# Shaping a nanobody against a Volucribacter NAD(P)-binding domain

The target was an NAD(P)-binding domain-containing protein from Volucribacter, possibly just one domain of it. Its site centred on a largely hydrophobic helical surface, bordered by loops and strands. The binder was a 118-residue nanobody, and both chains are numbered sequentially rather than by an antibody scheme.

Target sequence: MVAYVREQARLPLQQANLTVIEGTLQQTSHLAKALQRCTAVLCCLGTHQLRKVQFMQEHLPLLAQAMQLASVNRLILLSAFGVGQSYAKANGLAKLAYRTLVKSVYQDKALSEQALAKTDLTTTLILPTVLNLAPLSDQVMVKPLTQVASVNGLAKVGRTNVAKAMLDCVTDKQSIGQQLVVAPAEAVRYRACT

Starting nanobody: QVQLQESGGGLVQAGGSLRLSCAASGSDSRIPGMGWYRQAPGKEREFVAAIVRGIYTDYADSVKGRFTISRDNAKNTVYLQMNSLKPEDTAVYYCAVVLYDGGLSQYWGQGTQVTVSS

Co-folded model of the target and the binder:
């Protein structure tokens, strides 16, 4: 596994199967060299900014350029439930919060993902609800957005479960082009037949 | 840690009205979003109404036109005016709040029983 990080000191892990490379996304050739032996990219970029957010719109094109230079086309992208098409399936207080409190962050993600869809990358979008530090749980569902009717987007899901869902996508050809909801099972409702 | 106290539940005849209150305490910051959910026996908890920043509101279709959510920002208190009550409105009503402290967080109240007799 290759970890490409802005600050190597913030990743104090040393393991035989882990290579840590320090760099920025603006260093396109350096990033492309880091990717040359990789078959997929797991992107967990994010920002704590709430206002006038353009972080993903600025950074995803740089990642896509480096991936193209390295001939790596498989991207598993950590997004969020409530972004883009998933907004329509949000409910309750979550839906209102998405269009008010975190509107700028979510619009940035949505616009960056629309632009990414125009590339030749084979992408899976991971749409978790609210992340926490809960241990791995069997009570977390991973399902295509098309299979859910509504989701309580403020339900909590463990980062470990989301990481597992992302890793499982590396070898899952059926996940290509999908938007996968990752949420506790009790947070999800299925559409009834009419 | 946010603590929520619901009040105003009770028994009412069909066609009647109740006003629920939920006071939030234990937060040093203003709570931007507040709302109500309900759970009938044998059913899953469902969304009823929400208000964010005192001006953005949303309602479940089943209560639109009958229920009104409002907020007193000075008291961190949300109200649910429930008119034209039906037996189907019988449930435990839960106050919920959302706040932002590096991410969205949701907290629940203990619930208050509303019973609508036919």
């Amino acid at each position: 596994m290759v970890a490409y990080v802005r600050e190597q000191a913030r990743l104090p892990l040393q393991q035989a199967n882990l290579t840590v490379i320090e760099g920025t996304l603006q260093q396109t050739s350096h990033l492309a060299k880091a990717l040359q032996r990789c078959t997929a990219v797991l992107c967990c970029l994010g920002t704590h900014q709430l206002r006038k957010v353009q972080f993903m719109q600025e950074h995803l094109p740089l990642l896509a350029q480096a991936m193209q230079l390295a001939s790596v086309n498989r991207l598993i992208l950590l997004s969020a439930f409530g972004v883009g098409q998933s907004y329509a399936k949000a409910n309750g207080l979550a839906k209102l919060a998405y269009r008010t409190l975190v509107k700028s962050v979510y619009q940035d993600k949505a616009l960056s993902e629309q632009a990414l869809a125009k590339t030749d990358l084979t992408t899976t979008l991971i749409l978790p609800t609210v992340l926490n530090l809960a241990p791995l749980s069997d009570q977390v569902m991973v399902k295509p957005l098309t299979q859910v009717a509504s989701v309580n987007g403020l339900a909590k899901v463990g980062r470990t479960n989301v990481a597992k869902a992302m890793l499982d996508c590396v070898t899952d050809k059926q996940s290509i082009g999908q938007q996968l909801v990752v949420a506790p099972a009790e947070a999800v409702r299925y559409r009834a037949c009419t | 840690q946010v603590q929520l106290q619901e009040s105003g539940g009770g028994l009412v005849q069909a066609g009647g009205s109740l006003r629920l209150s939920c006071a939030a305490s234990g937060s040093d910051s203003r709570i931007p979003g507040m709302g109500w959910y309900r759970q009938a026996p044998g059913k899953e908890r469902e969304f009823v109404a929400a208000i964010v920043r005192g001006i953005y509101t949303d309602y479940a279709d089943s209560v639109k036109g009958r229920f009104t959510i409002s907020r007193d920002n000075a008291k961190n208190t949300v109200y649910l005016q429930m008119n034209s009550l039906k037996p189907e409105d019988t449930a435990v009503y839960y106050c919920a709040v959302v706040l932002y402290d590096g991410g969205l967080s949701q907290y629940w109240g203990q619930g208050t029983q509303v019973t609508v007799s036919s």

All structures and binding effects described here were predicted by computer, not measured. Each variant was built from and compared with the parent, meaning the best design up to that point.

## The CDR loops and the helical surface

The first variant was D58T/L104K. In CDR2, D58 only grazed target L96 and R99, while L104 in CDR3 packed against target A97, Y98, V102 and L154. The pair scored far below the parent and could not be placed reliably on the target. A charged lysine is probably ill-suited to so nonpolar a setting, although D58T may have contributed.

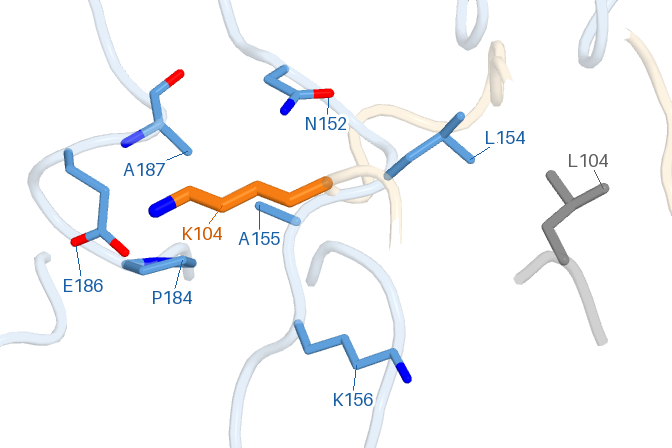
L104K with the variant laid onto the parent's pose, showing the old side chain in gray, the new one in orange and target residues, including L154 and K156, in blue. Each close-up shows one of several predicted models, with close polar atoms joined by dashes; the text counts only contacts that most of the models share.

P32K/Y100L changed a CDR1 proline resting on target L101 and a CDR3 tyrosine lying against target L50 and V102. It scored above the parent and replaced it. Both K32 and L100 now touched target L101. Lysine's long hydrocarbon stem can cover a leucine while its charge stays in water, but neither mutation could be credited alone.

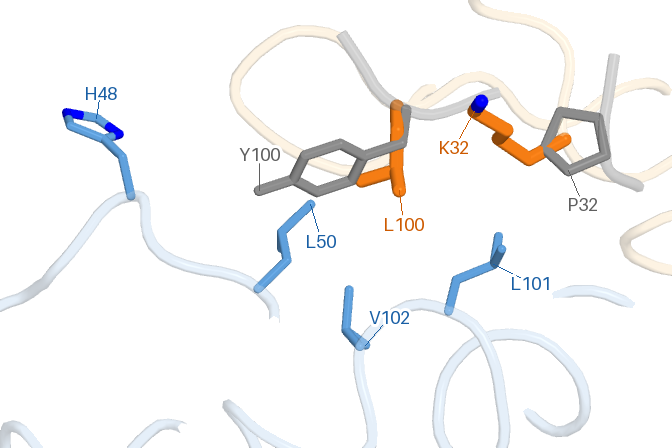
Y100L and P32K with target H48, L50, L101 and V102.

Next, R53L/L100Y replaced a CDR2 arginine and restored the CDR3 tyrosine, at two positions that both contacted target L101. This variant also scored above its parent and was carried forward. L53 kept the L101 contact, while Y100 regained target L50 and V102 and hydrogen-bonded to the backbone of target H48. Binder V52 lost touch with target L101, and binder L104 with target A97. A better nonpolar match at 53 and the tyrosine's greater reach may both have helped.

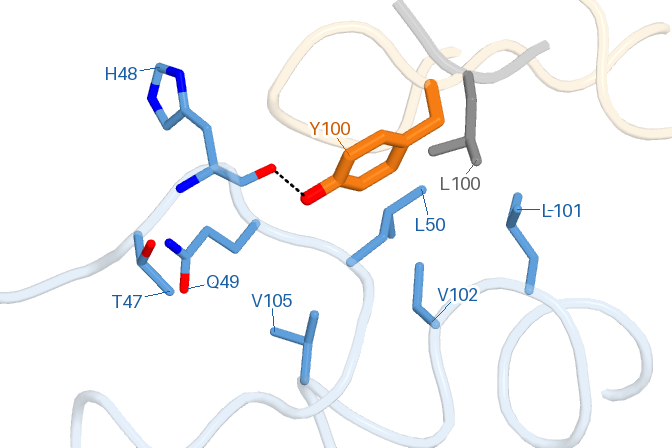
L100Y with target H48, L50, L101 and V102.

G35S/G102S added side chains at two glycines, one in CDR1 that brushed target L93 and one in CDR3 that brushed target H48. The result scored far below the parent, with no dependable binding pose. Glycine fits tight spaces and permits unusual backbone angles, and either property could have been needed.

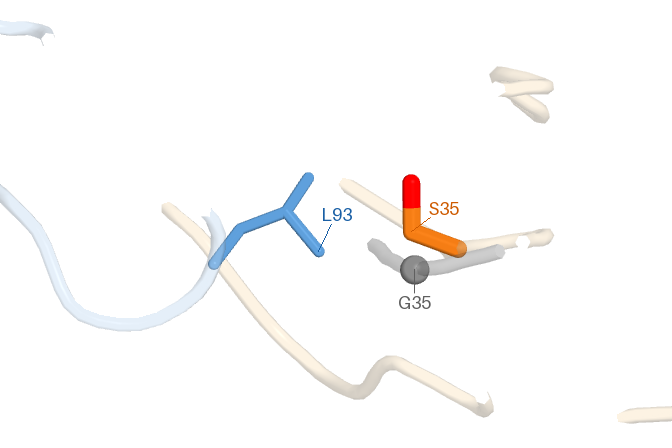
G35S beside target L93.

In I51P/S105F, the original CDR2 isoleucine made only glancing contact with target L96, and the CDR3 serine had no consistent partner. The variant scored well below the parent, and its position on the target was uncertain. Such sparse contacts explained little, though proline, which lacks a backbone NH, may have disturbed the structure supporting CDR2.

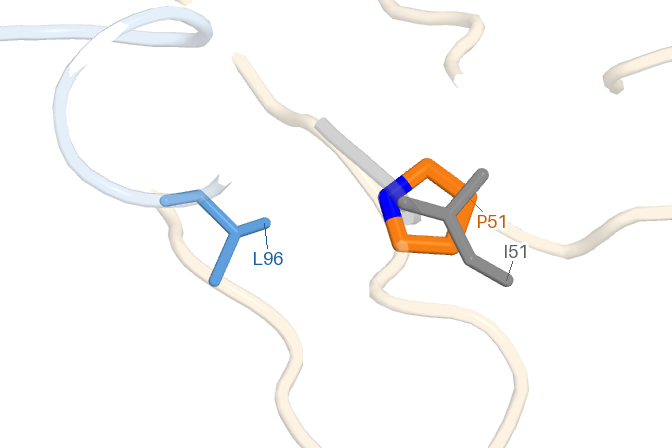
I51P near target L96, with the variant laid onto the parent's pose.

## The end of CDR3 and its CDR2 neighbours

Q106V altered a glutamine at the end of CDR3 that leaned on target L154. On its own, it scored above the parent and was kept. The valine packed against target V130, L154 and K156, and its backbone hydrogen-bonded to K156. Valine favors an extended backbone and offers a compact nonpolar surface, which probably suited this strand region.

The surrounding contacts shifted too. Framework Y37 picked up target L154 as binder L104 let go of it, and framework F47 reached target L93. Binder Y100 moved its hydrogen bond from the backbone of target H48 to that of T47.

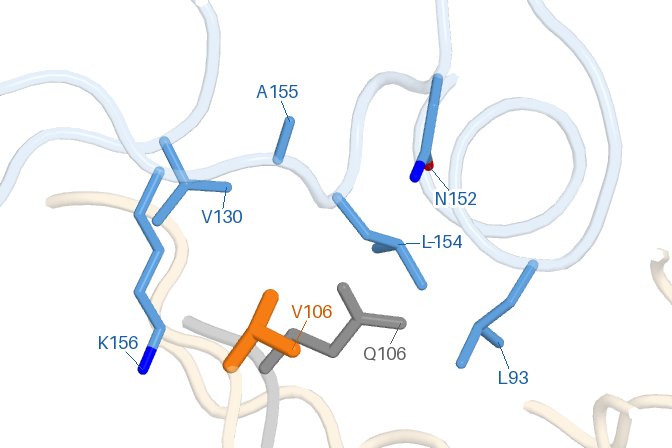
Q106V with target V130, L154 and K156.

V52N/L104M replaced a CDR2 valine packed on target L96 and the leucine packed on target Y98 and V102. Its score fell far below the parent's, and the nanobody adopted a different pose. N52 merely skimmed target R51 and T100, and M104 did the same at target V130 and K156. Trading branched hydrophobic side chains for a polar amide and a flexible thioether may have loosened the hold on the helix.

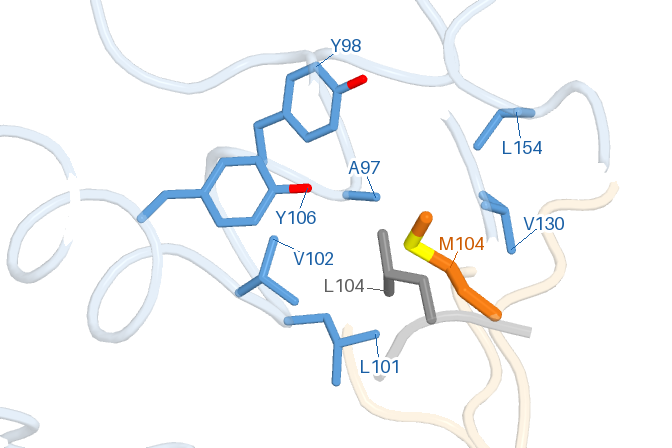
L104M with target Y98, V102, V130 and L154.

L53V/L104F shortened the leucine lying on target T100 and L101 and enlarged the one on target Y98 and V102. This combination scored below the parent and also changed the pose. V53 had no lasting contact, whereas F104 lay against target T47, H48, L50, V102 and V105. The ring's broad contacts apparently did not make up for the packing lost along the helix.

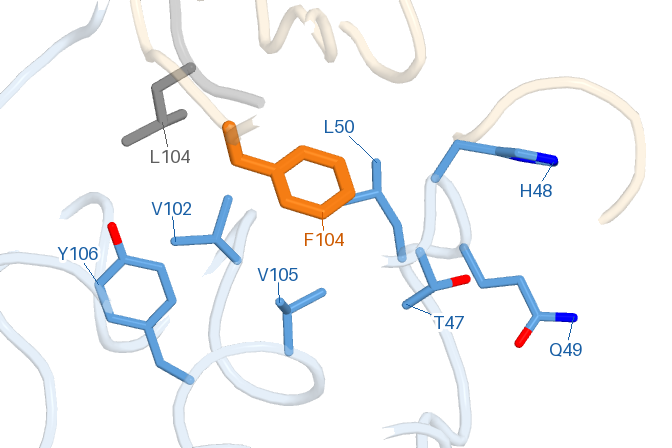
L104F with target T47, H48, L50, V102 and V105.

L104S/S105P changed the same CDR3 leucine, still on target Y98 and V102, along with the serine that now grazed target V130. The variant scored far below the parent, and no trustworthy pose emerged. Serine would have removed most of the nonpolar surface at 104, while proline could have constrained the backbone leading into V106.

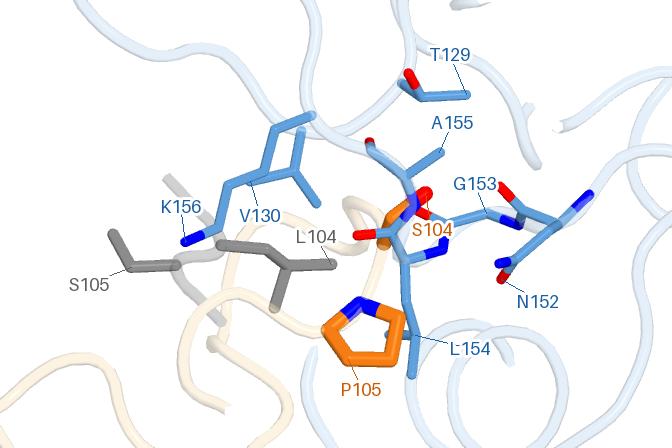
L104S and S105P near target V130, L154 and K156, with the variant laid onto the parent's pose.

## Contacts along the target helix

A50T/V52A involved two CDR2 residues, the alanine against target L93 and the valine against target L96. It scored far below the parent. In an altered pose, T50 met target L101 and A52 met target L50. Adding bulk and polarity at one position while trimming the other probably spoiled the fit to the helix.

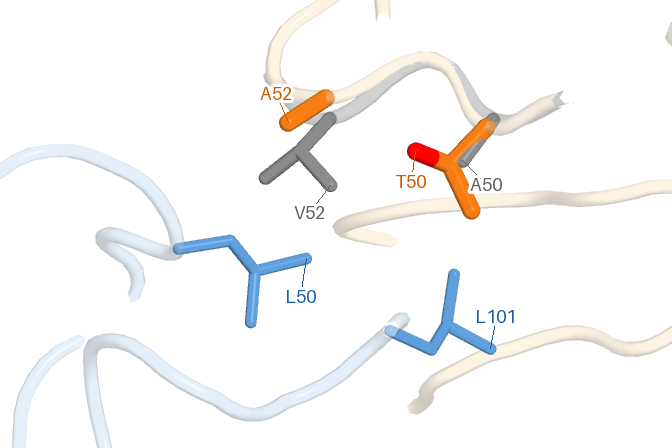
V52A and A50T with target L50 and L101, with the parent laid onto the new pose.

V52L/S105R lengthened the valine on target L96 and put a positive charge in place of the serine near target V130. Far below the parent was where this pair scored. L52 spread across target L93, L96, A97 and L101, while R105 came close to the like-charged target R159. Crowding at 52 or repulsion at 105 could have been responsible, but the two were not separated.

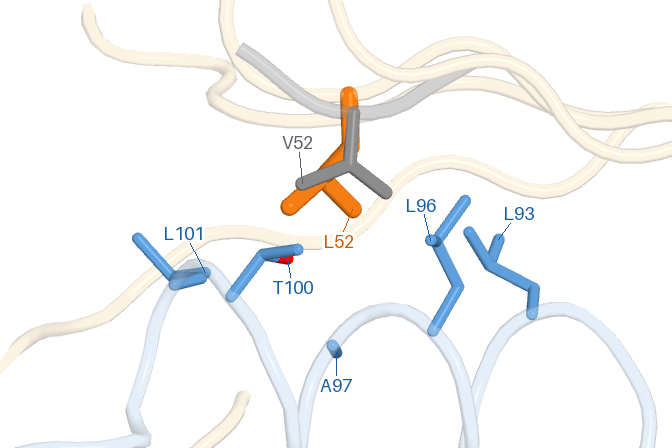
V52L with target L93, L96, A97 and L101.

L104Y changed only the leucine that sat on target Y98 and V102. The tyrosine variant scored far below the parent and bound in a different pose. Y104 hydrogen-bonded to the backbones of target T47, H48 and Q49 and packed on target H48, L50, V102 and V105. This was largely the patch that binder Y100 had occupied, suggesting that a ring at 104 displaced a better arrangement. New hydrogen bonds did not ensure stronger predicted binding.

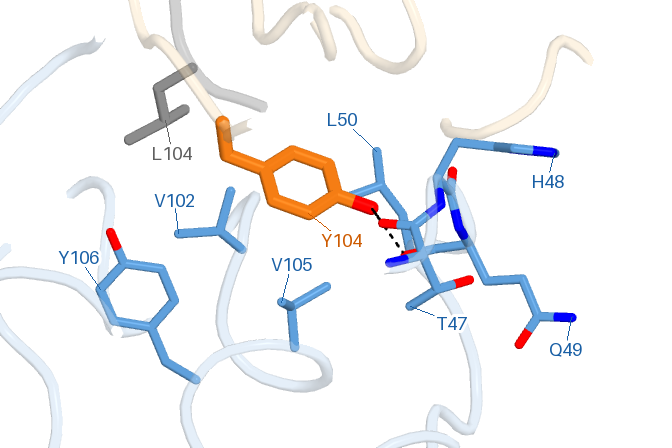
L104Y with target T47, H48, Q49, L50 and V102.

## The edge of CDR2 and the tip of CDR3

Y56F/S105K removed the hydroxyl from a CDR2 tyrosine resting on target T100 and again replaced the serine near target V130. The variant scored above the parent and became the new one. F56 retained the T100 contact, and K105 sat near the like-charged target R159. These contacts did not explain the gain. They did show that a positive charge at 105 could be tolerated, so charge alone was unlikely to account for the V52L/S105R result.

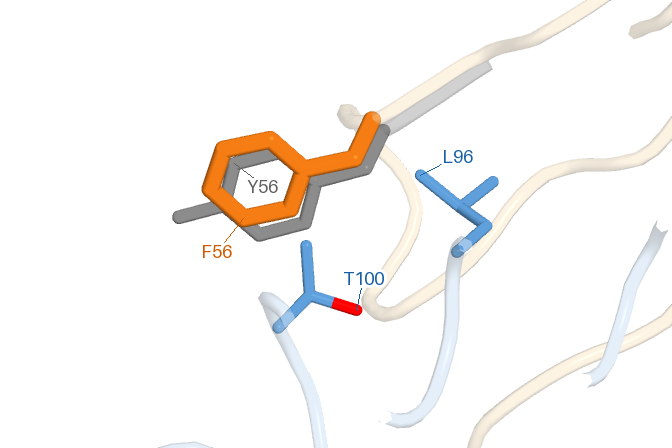
Y56F with target L96 and T100.

F56N/D101P exchanged that ring on target T100 and a CDR3 aspartate that hydrogen-bonded to target H48. It scored far below the parent, without a credible pose. Asparagine offers little nonpolar surface, and proline both removes the hydrogen-bonding side chain and restricts the loop, so either mutation could have hurt.

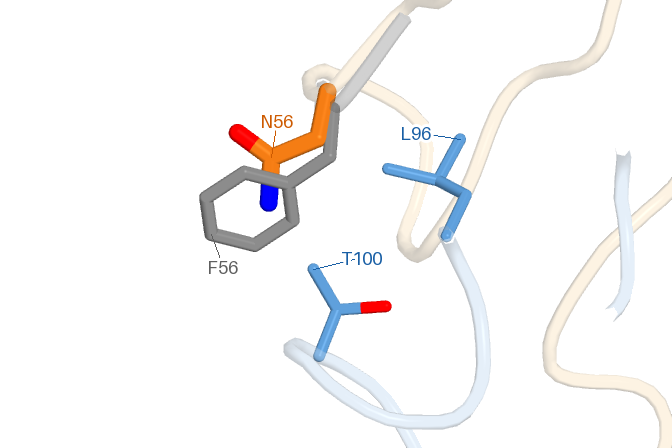
F56N near target L96 and T100, with the variant laid onto the parent's pose.

Y100H tested the CDR3 tyrosine alone, which at this stage hydrogen-bonded to the backbone of target T47 and packed on target H48, L50, V102 and V105. Histidine scored below the parent. It kept H48, L50 and V102 but lost V105 and the hydrogen bond, probably because it was too short to reach them. Binder K105 also moved away from target R159, which was not enough to compensate.

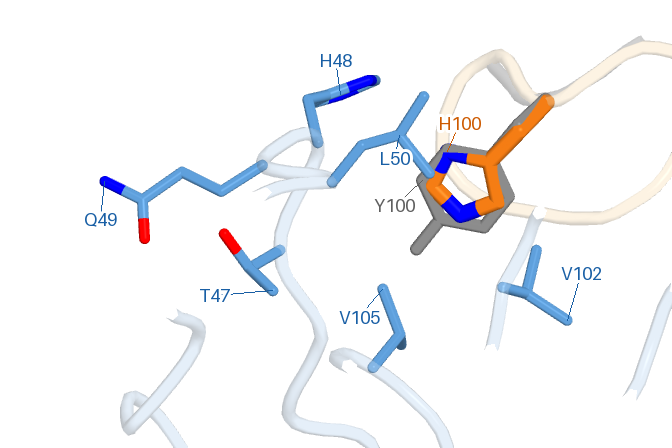
Y100H with target T47, H48, L50, V102 and V105.

Y100T/G102A replaced the same tyrosine, with its hold on target T47, H48, L50, V102 and V105, and a glycine whose backbone hydrogen-bonded to target H48. The score dropped far below the parent's. Binder T100 touched only target L50 and L101, and A102 packed on H48 without the hydrogen bond.

Elsewhere, binder E44, V98 and L104 gained packing on target R189, L154 and A97, respectively. However, binder F47 lost target L93, binder L53 lost target T100, and the salt bridge from binder D58 to target R99 disappeared. Weaker anchoring at the CDR3 tip may have shifted the whole interface.

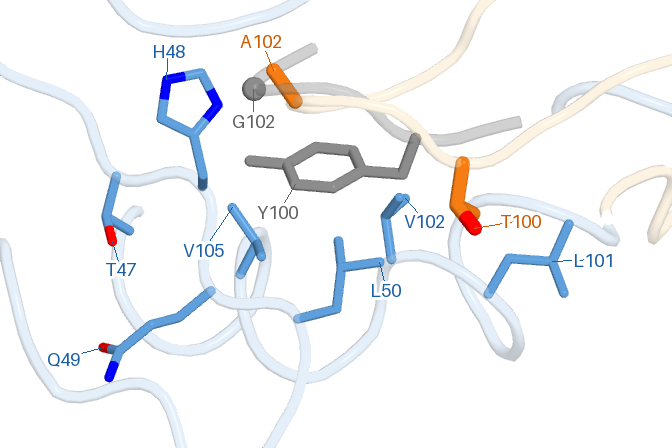
Y100T and G102A with target T47, H48, L50 and L101.

## The whole interface

The best design carried P32K, R53L, Y56F, S105K and Q106V, with tyrosine back at position 100. It scored far above the starting nanobody, and its interface was predicted with confidence.

Final nanobody: QVQLQESGGGLVQAGGSLRLSCAASGSDSRIKGMGWYRQAPGKEREFVAAIVLGIFTDYADSVKGRFTISRDNAKNTVYLQMNSLKPEDTAVYYCAVVLYDGGLKVYWGQGTQVTVSS

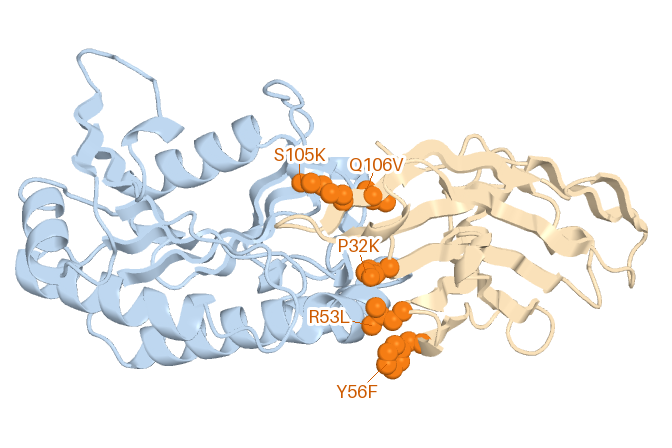
The final complex, with the target in pale blue, the nanobody in pale orange and side chains that differ from the start as orange spheres.

The predictions favored closely fitted nonpolar side chains along the target helix. Binder A50 and V98 met target L93, V52 met target L96 and L101, and K32, L53 and F56 covered target L101 or T100. Leucine was preferred at binder 104, against target Y98 and V102. Every variant replacing it scored lower, though only tyrosine was tested alone.

At the target loop around H48, the predictions favored a long aromatic side chain able to hydrogen-bond, as binder Y100 did, supported by binder D101 and G102. At the strands, they favored a compact hydrophobic residue, V106, against target V130, L154 and K156. Framework Y37, F47 and W108 added packing around target L93 and L154, and binder E44 and D58 formed salt bridges with target R189 and R99.

The changes to avoid, judging mostly from paired mutations, were resizing binder 52, replacing the glycines at 35 and 102, and introducing prolines into CDR2 or CDR3. The predictions favored preserving the fit on the helix over gaining contacts in a different pose.